Mutating a minibinder against a Mycoplasmopsis TNase-like protein

Our target is a TNase-like domain-containing protein from Mycoplasmopsis.

Here is the target sequence: MNMKRYLKLFLNFLPFTCLSVAGCRQQIINPQLNQVFDVKWHYQVVDGDTLYFTNDTIKQGVRFFGIDTPEIFKGKNNQHLALLENYYGQKAKNYLYNLTYQKNIKIKYITKDKYNRWICKVYSAEGNDLAFELVKQGFARVSYISIDYHAKYYWVNNKEQKEYFWKLNQLQNEAQQNKRGFWKEKNINLVFNKN

And here is the starting minibinder: QDDDADDDDMDAADLNQPMNLQELQAAMSPADRARFQQLQQQLGQLAASGSDSEEDEQEQESLKKKLLKLLRKARRKMQQ

Predicted complex (target, then binder):
């Protein structure tokens, strides 16, 4: 048996190797509750409560669980924003960007919205919950989370998520009492458009 | 005591409504609308700098006051 025939047989394994590599890759089409993903630092901060990450062949939007930040100007039509909404939205975005600049993060999957964005807890490289940091400093408000099952928002019905809801509200109360960030405004409707 | 209060006591409450803000901008003269948009752009640029200095906070308050003054002027025109 000559070396050229053996090399032909060896090359025939390359399709199985390529298929095996492709077939062994984890597809993240249905993440589980509390599943943790390590996200390398080349993700994009879209605004104060939204990230966009790319990992190999997937592109995924991520929204922070339980919070809302003021909206920023996006494109041509921004007339629906409150008077100070873009100002505080940019402050929130910059704060998140600075906390995450050139740092890996961890995200913990909670659920997904109707737009297929993942709703996640997001942790800094130091292990800090970034939603807690945003709320504590008055860059985000507690929103899209509820202990009332009749609410239109995500109904928290387990001990961990109820504790998360209460912790977010505790931090919001502290931010309000200390007039941090947008809580220095007398009227929150200058910051958030209710419509 | 409250001469300044007569100028703008109720304006913040009226300006909180999103539809009122759009209506007030539509009621502005072209010059006032252009100035309003310029001030909004300056406010956005100030926020984008990422600074939280006392000077930046004072500038934000100054820009906010100028914006509110234009909105009060537009409100008075709509009420005539």
């Amino acid at each position: 048996m000559n070396m050229k025939r053996y090399l032909k047989l060896f090359l025939n394994f390359l399709p199985f190797t390529c298929l095996s590599v492709a077939g062994c890759r984890q597809q993240i089409i249905n993440p589980q509750l509390n599943q943790v993903f390590d996200v390398k630092w080349h993700y994009q901060v879209v605004d104060g409560d939204t990230l966009y990450f790319t990992n190999d062949t997937i592109k995924q939007g991520v929204r922070f669980f339980g919070i809302d930040t003021p909206e920023i100007f996006k494109g041509k039509n921004n007339q629906h924003l409150a008077l100070l909404e873009n100002y505080y939205g940019q402050k929130a975005k910059n704060y998140l960007y600075n906390l995450t600049y050139q740092k890996n993060i961890k995200i913990k999957y909670i659920t997904k919205d109707k737009y297929n964005r993942w709703i996640c807890k997001v942790y800094s490289a130091e292990g800090n919950d970034l939603a807690f940091e945003l709320v504590k400093q008055g860059f985000a408000r507690v929103s899209y989370i509820s202990i009332d099952y009749h609410a239109k928002y995500y109904w928290v019905n387990n001990k961990e998520q109820k504790e998360y809801f209460w912790k977010l509200n505790q931090l919001q109360n502290e931010a309000q009492q200390n007039k941090r960030g947008f809580w220095k405004e007398k009227n929150i409707n200058l910051v958030f458009n209710k419509n | 005591q409250d001469d300044d209060a007569d100028d703008d006591d109720m304006d913040a409450a009226d300006l909180n409504q999103p539809m009122n803000l759009q209506e007030l901008q539509a009621a502005m003269s072209p010059a006032d609308r252009a100035r309003f948009q310029q001030l909004q752009q300056q406010l956005g640029q100030l926020a984008a700098s990422g600074s939280d200095s006392e000077e930046d906070e004072q500038e934000q308050e100054s820009l906010k006051k100028k914006l509110l003054k234009l909105l009060r002027k537009a409100r008075r025109k709509m009420q005539q």

Every structure and binding outcome here is a computed prediction, untested by experiment.

1. The first candidate has valine in place of Ala47, in the binder's second helix, and predicted binding is greatly diminished. In the parent, our best design so far, this alanine nestles against the target's Tyr87, Gln90 and Lys91, while its backbone hydrogen-bonds to Asn94. With valine, the binder cannot be placed reliably on the target. We can infer that there is too little room for a branched side chain, and we keep the parent.

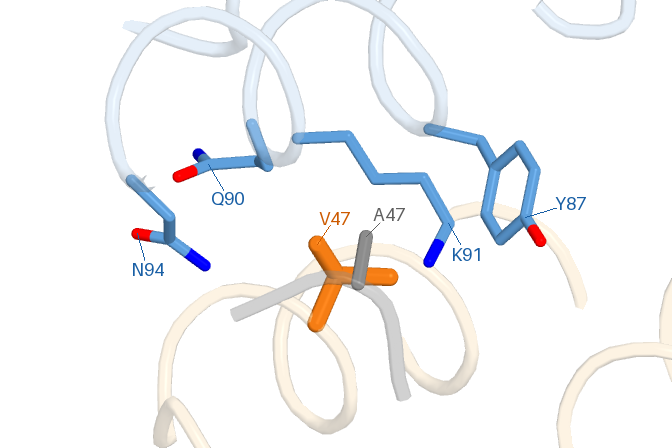
Valine in place of binder Ala47, with the old side chain gray, the new one orange, and target Tyr87, Gln90, Lys91 and Asn94 blue. Dashes in these pictures mark polar contacts in a single prediction; the text follows the consensus of the predictions, so the two can differ.

2. Against the parent, the candidate with threonine in place of Ala47 loses heavily on predicted affinity. Again, no trustworthy bound structure emerges. Threonine is more polar than valine but has much the same shape, so the likely trouble is the branch next to the backbone, which takes up space and also suits a helix less well. Alanine stays.

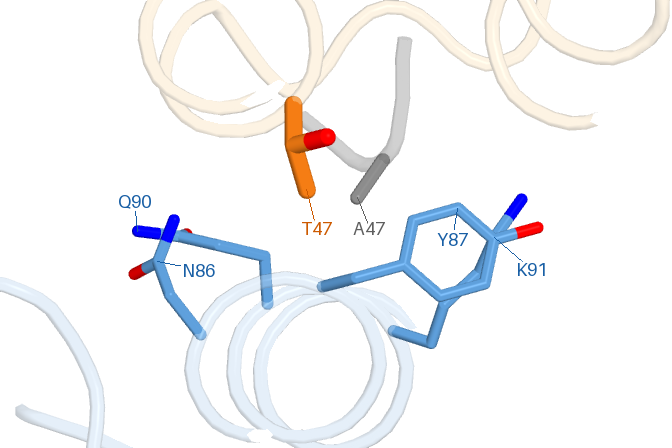
Threonine in place of binder Ala47, with target Asn86, Tyr87, Gln90 and Lys91.

3. Tyrosine in place of Gln22, in the first helix, is predicted to be neutral for binding. The glutamine only grazes Gln79 and His80 of the target, whereas the tyrosine ring rests against His80. Aromatic rings often pair well, but this contact brings no clear benefit, and we leave it behind.

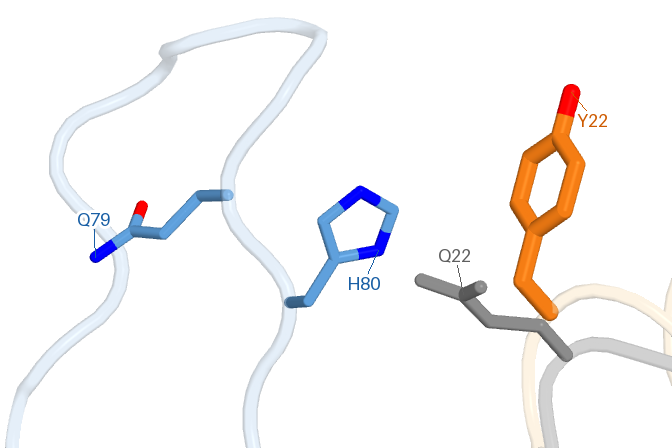
Tyrosine in place of binder Gln22, with target Gln79 and His80.

4. Now aspartate in place of Asn16, in the loop before the first helix: computed binding stays put. The asparagine hydrogen-bonds to target Asn187 and lies against Asn189. Aspartate keeps only a faint touch on Asn187, but the binder's neighboring Leu15 settles against that residue, which may make up the difference. The parent is unchanged.

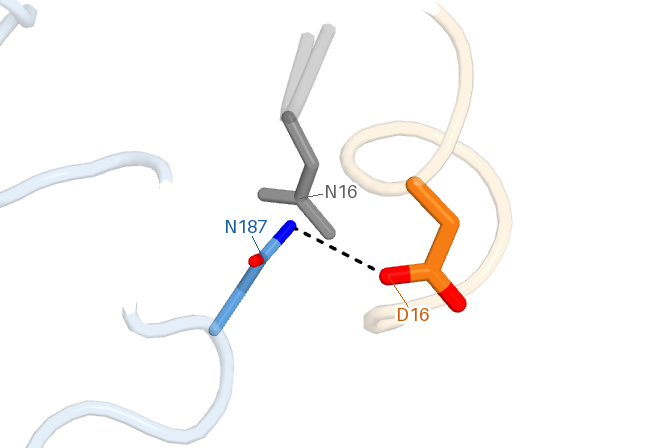
Aspartate in place of binder Asn16 beside target Asn187, with the old binder overlaid on the new pose.

5. This candidate carries leucine in place of Gln22, and predicted binding is preserved. Like tyrosine, leucine turns a glancing approach to target Gln79 and His80 into real contact with His80. Neither an aromatic nor an aliphatic side chain seems to gain much from that histidine, so glutamine remains.

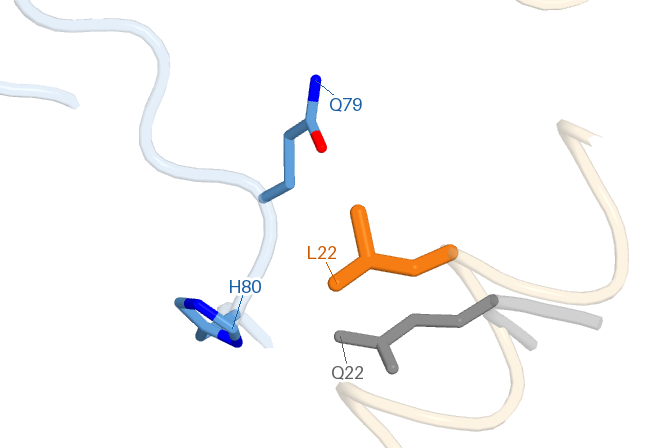
Leucine in place of binder Gln22, with target Gln79 and His80.

6. With aspartate in place of Gln60, in the third helix, the candidate ties with the parent on modelled affinity. Glutamine leans on target Tyr87, and aspartate keeps that contact while adding a hydrogen bond to it. Elsewhere, binder Ala48 reaches target Gln90 and binder Lys64 reaches Tyr87. However, the binder's Ser51 backbone lets go of target Lys91, and its Leu67 leaves target Leu83. The gains and losses may simply cancel, and we do not adopt the mutation.

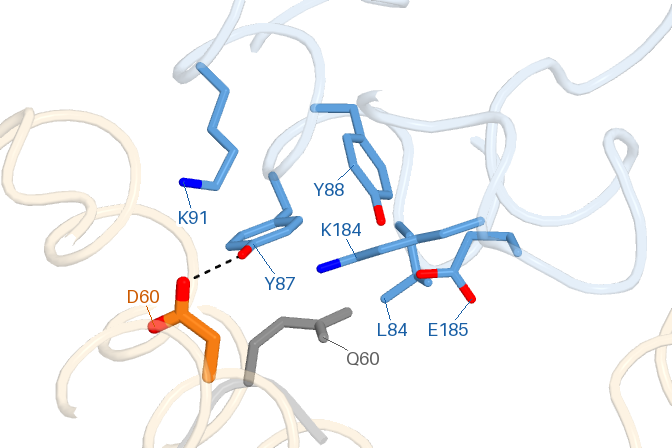
Aspartate in place of binder Gln60, with target Leu84, Tyr87, Tyr88, Lys91, Lys184 and Glu185.

7. Threonine in place of Gly50, in the loop after the second helix, comes out neutral for predicted binding. Glycine just brushes target Asn94, and threonine finds no lasting partner. With little lost and nothing added, we stay with the parent.

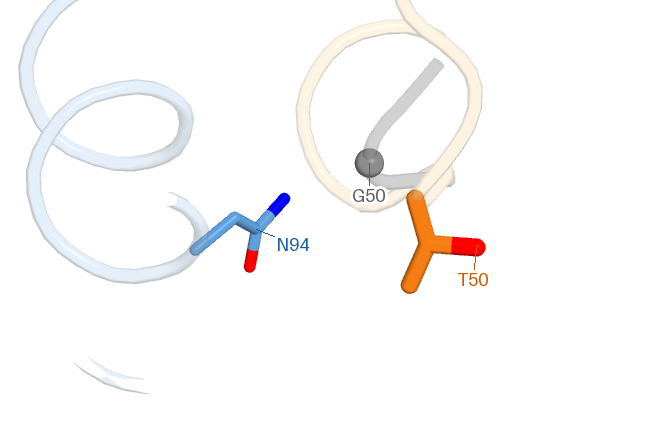
Threonine in place of binder Gly50, with target Asn94.

8. Consider phenylalanine in place of Gln60: predicted binding goes up. Where glutamine lies against target Tyr87 alone, the phenyl ring spans Leu84, Tyr87 and Tyr88. That leucine and those tyrosine rings offer a largely nonpolar surface, and covering it with a flat hydrophobic side chain plausibly explains the gain. This candidate becomes the parent.

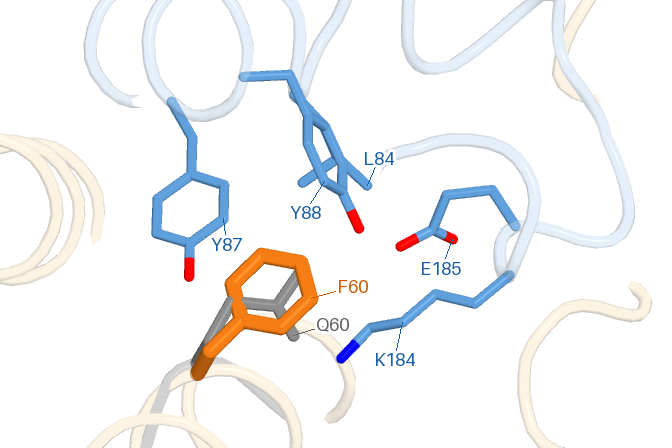
Phenylalanine in place of binder Gln60, with target Leu84, Tyr87, Tyr88, Lys184 and Glu185.

9. The next candidate has glycine in place of Ala47, and modelled binding is enhanced. In the parent, alanine presses on target Tyr87 and Gln90, with a backbone hydrogen bond to Asn94. Glycine only skims Tyr87, Gln90 and Lys91, and the bond from binder Ser51 to Lys91 also goes. In exchange, binder Gln40 hydrogen-bonds to the backbone of target Leu83, and binder Ala48 meets Gln90. Glycine usually costs a helix some stability, but removing the methyl group may let this one seat better, which fits what we see with valine and threonine. We carry Gly47 forward alongside Phe60.

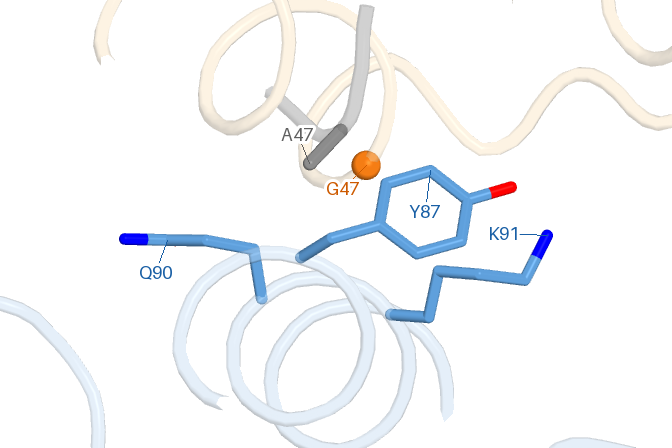
Glycine in place of binder Ala47, with target Tyr87, Gln90 and Lys91.

10. Against this new parent, glutamate in place of Gln40, in the second helix, ties on predicted affinity. Glutamine touches target Phe73 and bonds to the Leu83 backbone. Glutamate, which lacks the amide's hydrogen-bond donor, holds neither contact. Meanwhile, binder Gln22 packs against and hydrogen-bonds to target His80, and the binder's Gly47 backbone bonds to target Asn94, perhaps in compensation. We keep glutamine.

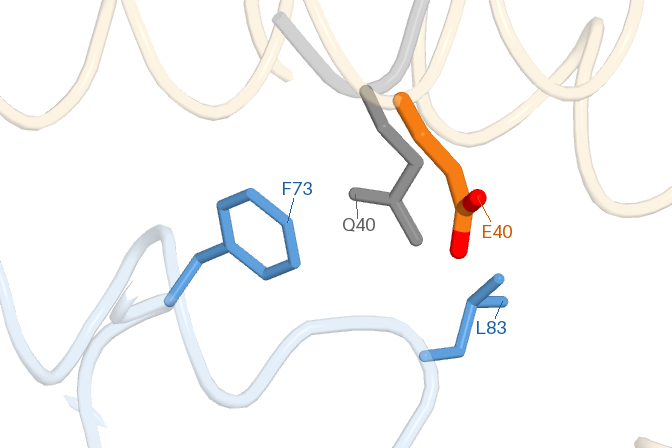
Glutamate in place of binder Gln40, with target Phe73 and Leu83.

11. Glutamate in place of Phe60 is predicted to be unfavorable for binding. It stays against target Tyr87, hydrogen-bonds to it and forms a salt bridge with Lys184. But it gives up the ring's contacts with Leu84 and Tyr88, and it brings a negative charge near the target's Glu185. The new polar contacts apparently cannot repay the lost packing and likely repulsion, so phenylalanine stays.

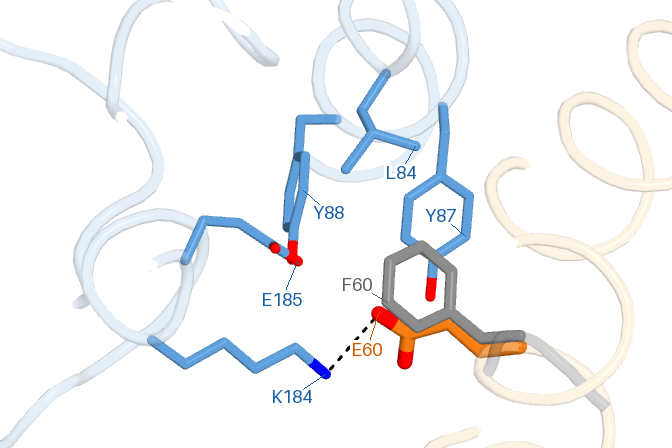
Glutamate in place of binder Phe60, with target Leu84, Tyr87, Tyr88, Lys184 and Glu185.

12. Now take glycine in place of Phe60: computed binding goes down. Of the ring's contacts with target Leu84, Tyr87 and Tyr88, only a slight touch on Tyr87 survives, and binder Glu61 now sits near the like-charged target Glu185. This supports the idea that covering the nonpolar patch matters, though glycine may also loosen the helix. The parent stands.

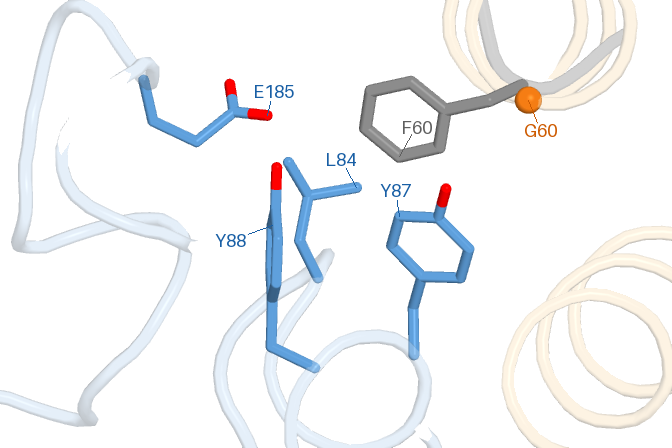
Glycine in place of binder Phe60, with target Leu84, Tyr87, Tyr88 and Glu185.

13. Here we have tryptophan in place of Leu43, in the second helix, and predicted binding is sharply diminished. Leucine sits against target Tyr87, one helical turn from binder position 47. The tryptophan candidate yields no dependable complex, so we have no new contacts to inspect. A reasonable guess is that the indole is too big for this closely fitted face. We retain leucine.

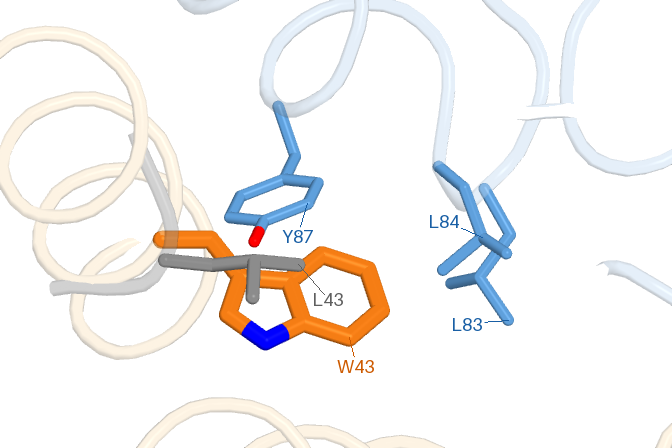
Tryptophan in place of binder Leu43, with target Leu83, Leu84 and Tyr87.

14. The candidate with tyrosine in place of Leu21, in the first helix, is level with the parent on expected affinity. Leucine touches only target Leu83. Tyrosine spreads across Leu81, Ala82, Leu83 and Asn193, and hydrogen-bonds to the Leu83 backbone. The contacts do not explain why this broader footprint earns nothing, and the mutation is not carried forward.

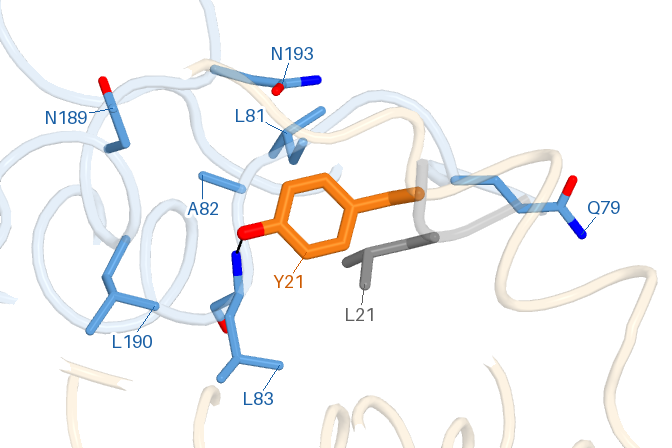
Tyrosine in place of binder Leu21, with target residues including Leu81, Ala82, Leu83 and Asn193.

15. Isoleucine in place of Gln22 is neutral for modelled binding. It firms up glutamine's marginal contact with target Gln79. Farther off, binder Asp9 gains a salt bridge to target Lys186, while the binder's Leu15 backbone loses its hydrogen bond to target Asn187. Position 22 again looks like a tolerant spot on the rim, and we leave it alone.

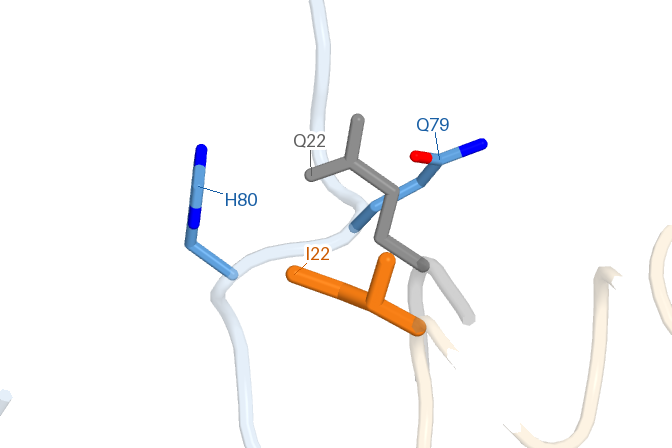
Isoleucine in place of binder Gln22, with target Gln79 and His80.

16. On to asparagine in place of Gly50: predicted binding holds steady. Glycine hardly reaches target Asn94, whereas asparagine hydrogen-bonds to Asn98. The backbones of binder Gly47 and Ser51 also bond to target Asn94 and Lys91, respectively. But binder Gln40 loses its bond to target Leu83, and binder Ala48 comes off target Gln90. It looks like an even trade, and glycine remains.

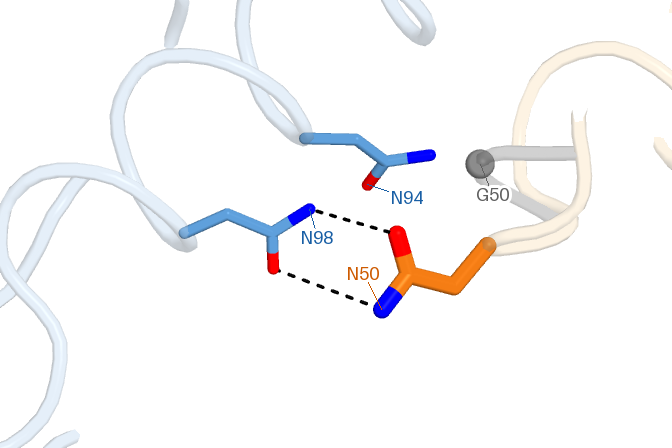
Asparagine in place of binder Gly50, with target Asn94 and Asn98.

17. This candidate has tryptophan in place of Lys64, in the third helix, and predicted binding is diminished. Lysine lays its chain against target Leu84 and forms a salt bridge with Glu185. Tryptophan contacts Leu83 and Leu84 but cannot make that bridge. Binder Phe60 also parts from target Tyr88, and binder Leu68 from Leu83, although binder Gln22 picks up target His80. Either the lost charge or the added bulk could be responsible. We keep lysine.

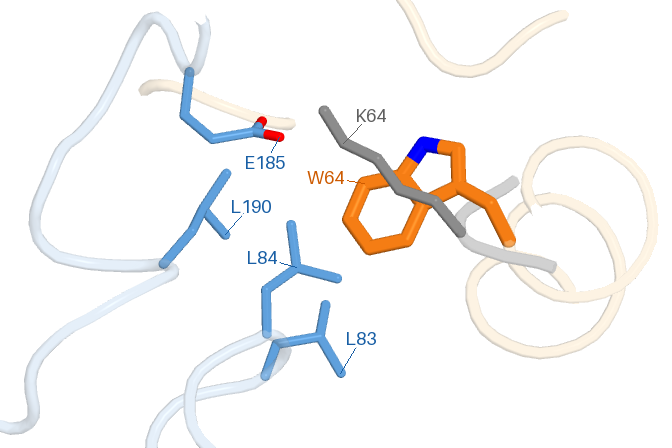
Tryptophan in place of binder Lys64, with target Leu83, Leu84, Glu185 and Leu190.

18. Against the parent, leucine in place of Lys64 ties on computed affinity. Leucine only grazes target Leu83 and Leu84. The salt bridge disappears, as do the same Phe60 and Leu68 contacts, while binder Met19 gains a hold on Leu83. Those shared losses therefore seem insufficient to explain the tryptophan result. Its bulk may be the problem, or Met19 may compensate here. The parent stays.

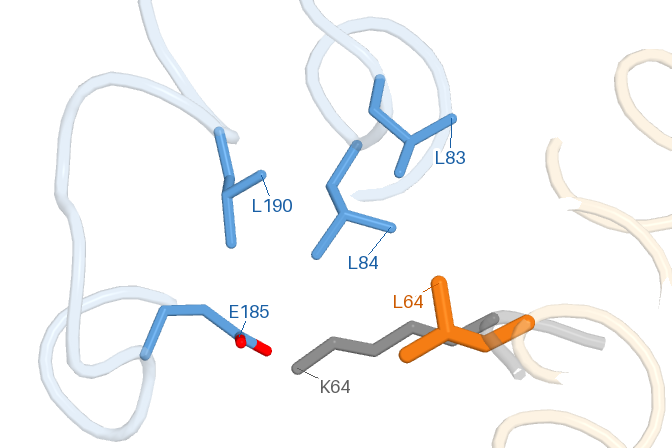
Leucine in place of binder Lys64, with target Leu83, Leu84, Glu185 and Leu190.

The best design overall has glycine in place of Ala47 and phenylalanine in place of Gln60. It is predicted to bind far better than the starting design, with a confidently modelled interface.

Here is its sequence: QDDDADDDDMDAADLNQPMNLQELQAAMSPADRARFQQLQQQLGQLGASGSDSEEDEQEFESLKKKLLKLLRKARRKMQQ

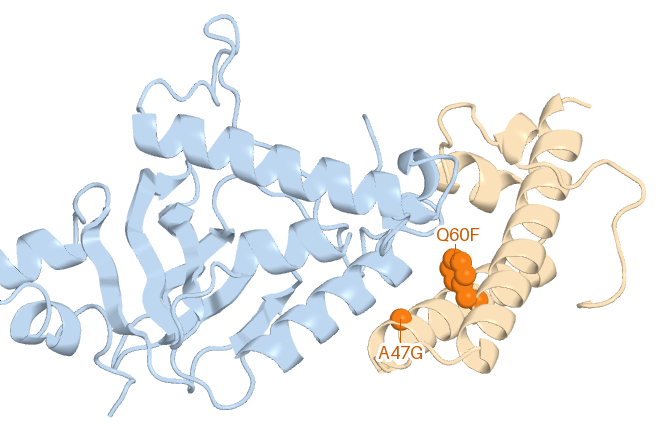
The whole final complex, with the target pale blue, the binder pale orange and the side chains that differ from the start as orange spheres.

So what does this target want from a binder? The predictions favor hydrophobic cover over its Leu83, Leu84, Tyr87 and Tyr88. The binder's Leu21, Phe36, Leu67, Leu68 and Leu71 gather around target Leu83, while its Leu43 and Leu46 meet target Tyr87, though most of these are never varied. Among the residues tried, the preferred choices are an aromatic ring at binder position 60, glycine at 47 and leucine at 43.

Around that core, binder Asp52 and Lys64 pair with target Lys91 and Glu185, and binder Gln40 bonds to the Leu83 backbone, although the contacts from 40 and 64 can be traded without clear predicted cost. Extra contacts from binder positions 21, 22 and 50 bring no evident gain. What the predictions tell us to avoid is a branched side chain at 47, tryptophan's bulk at 43 or 64, and giving up the ring at 60 for a polar or tiny residue.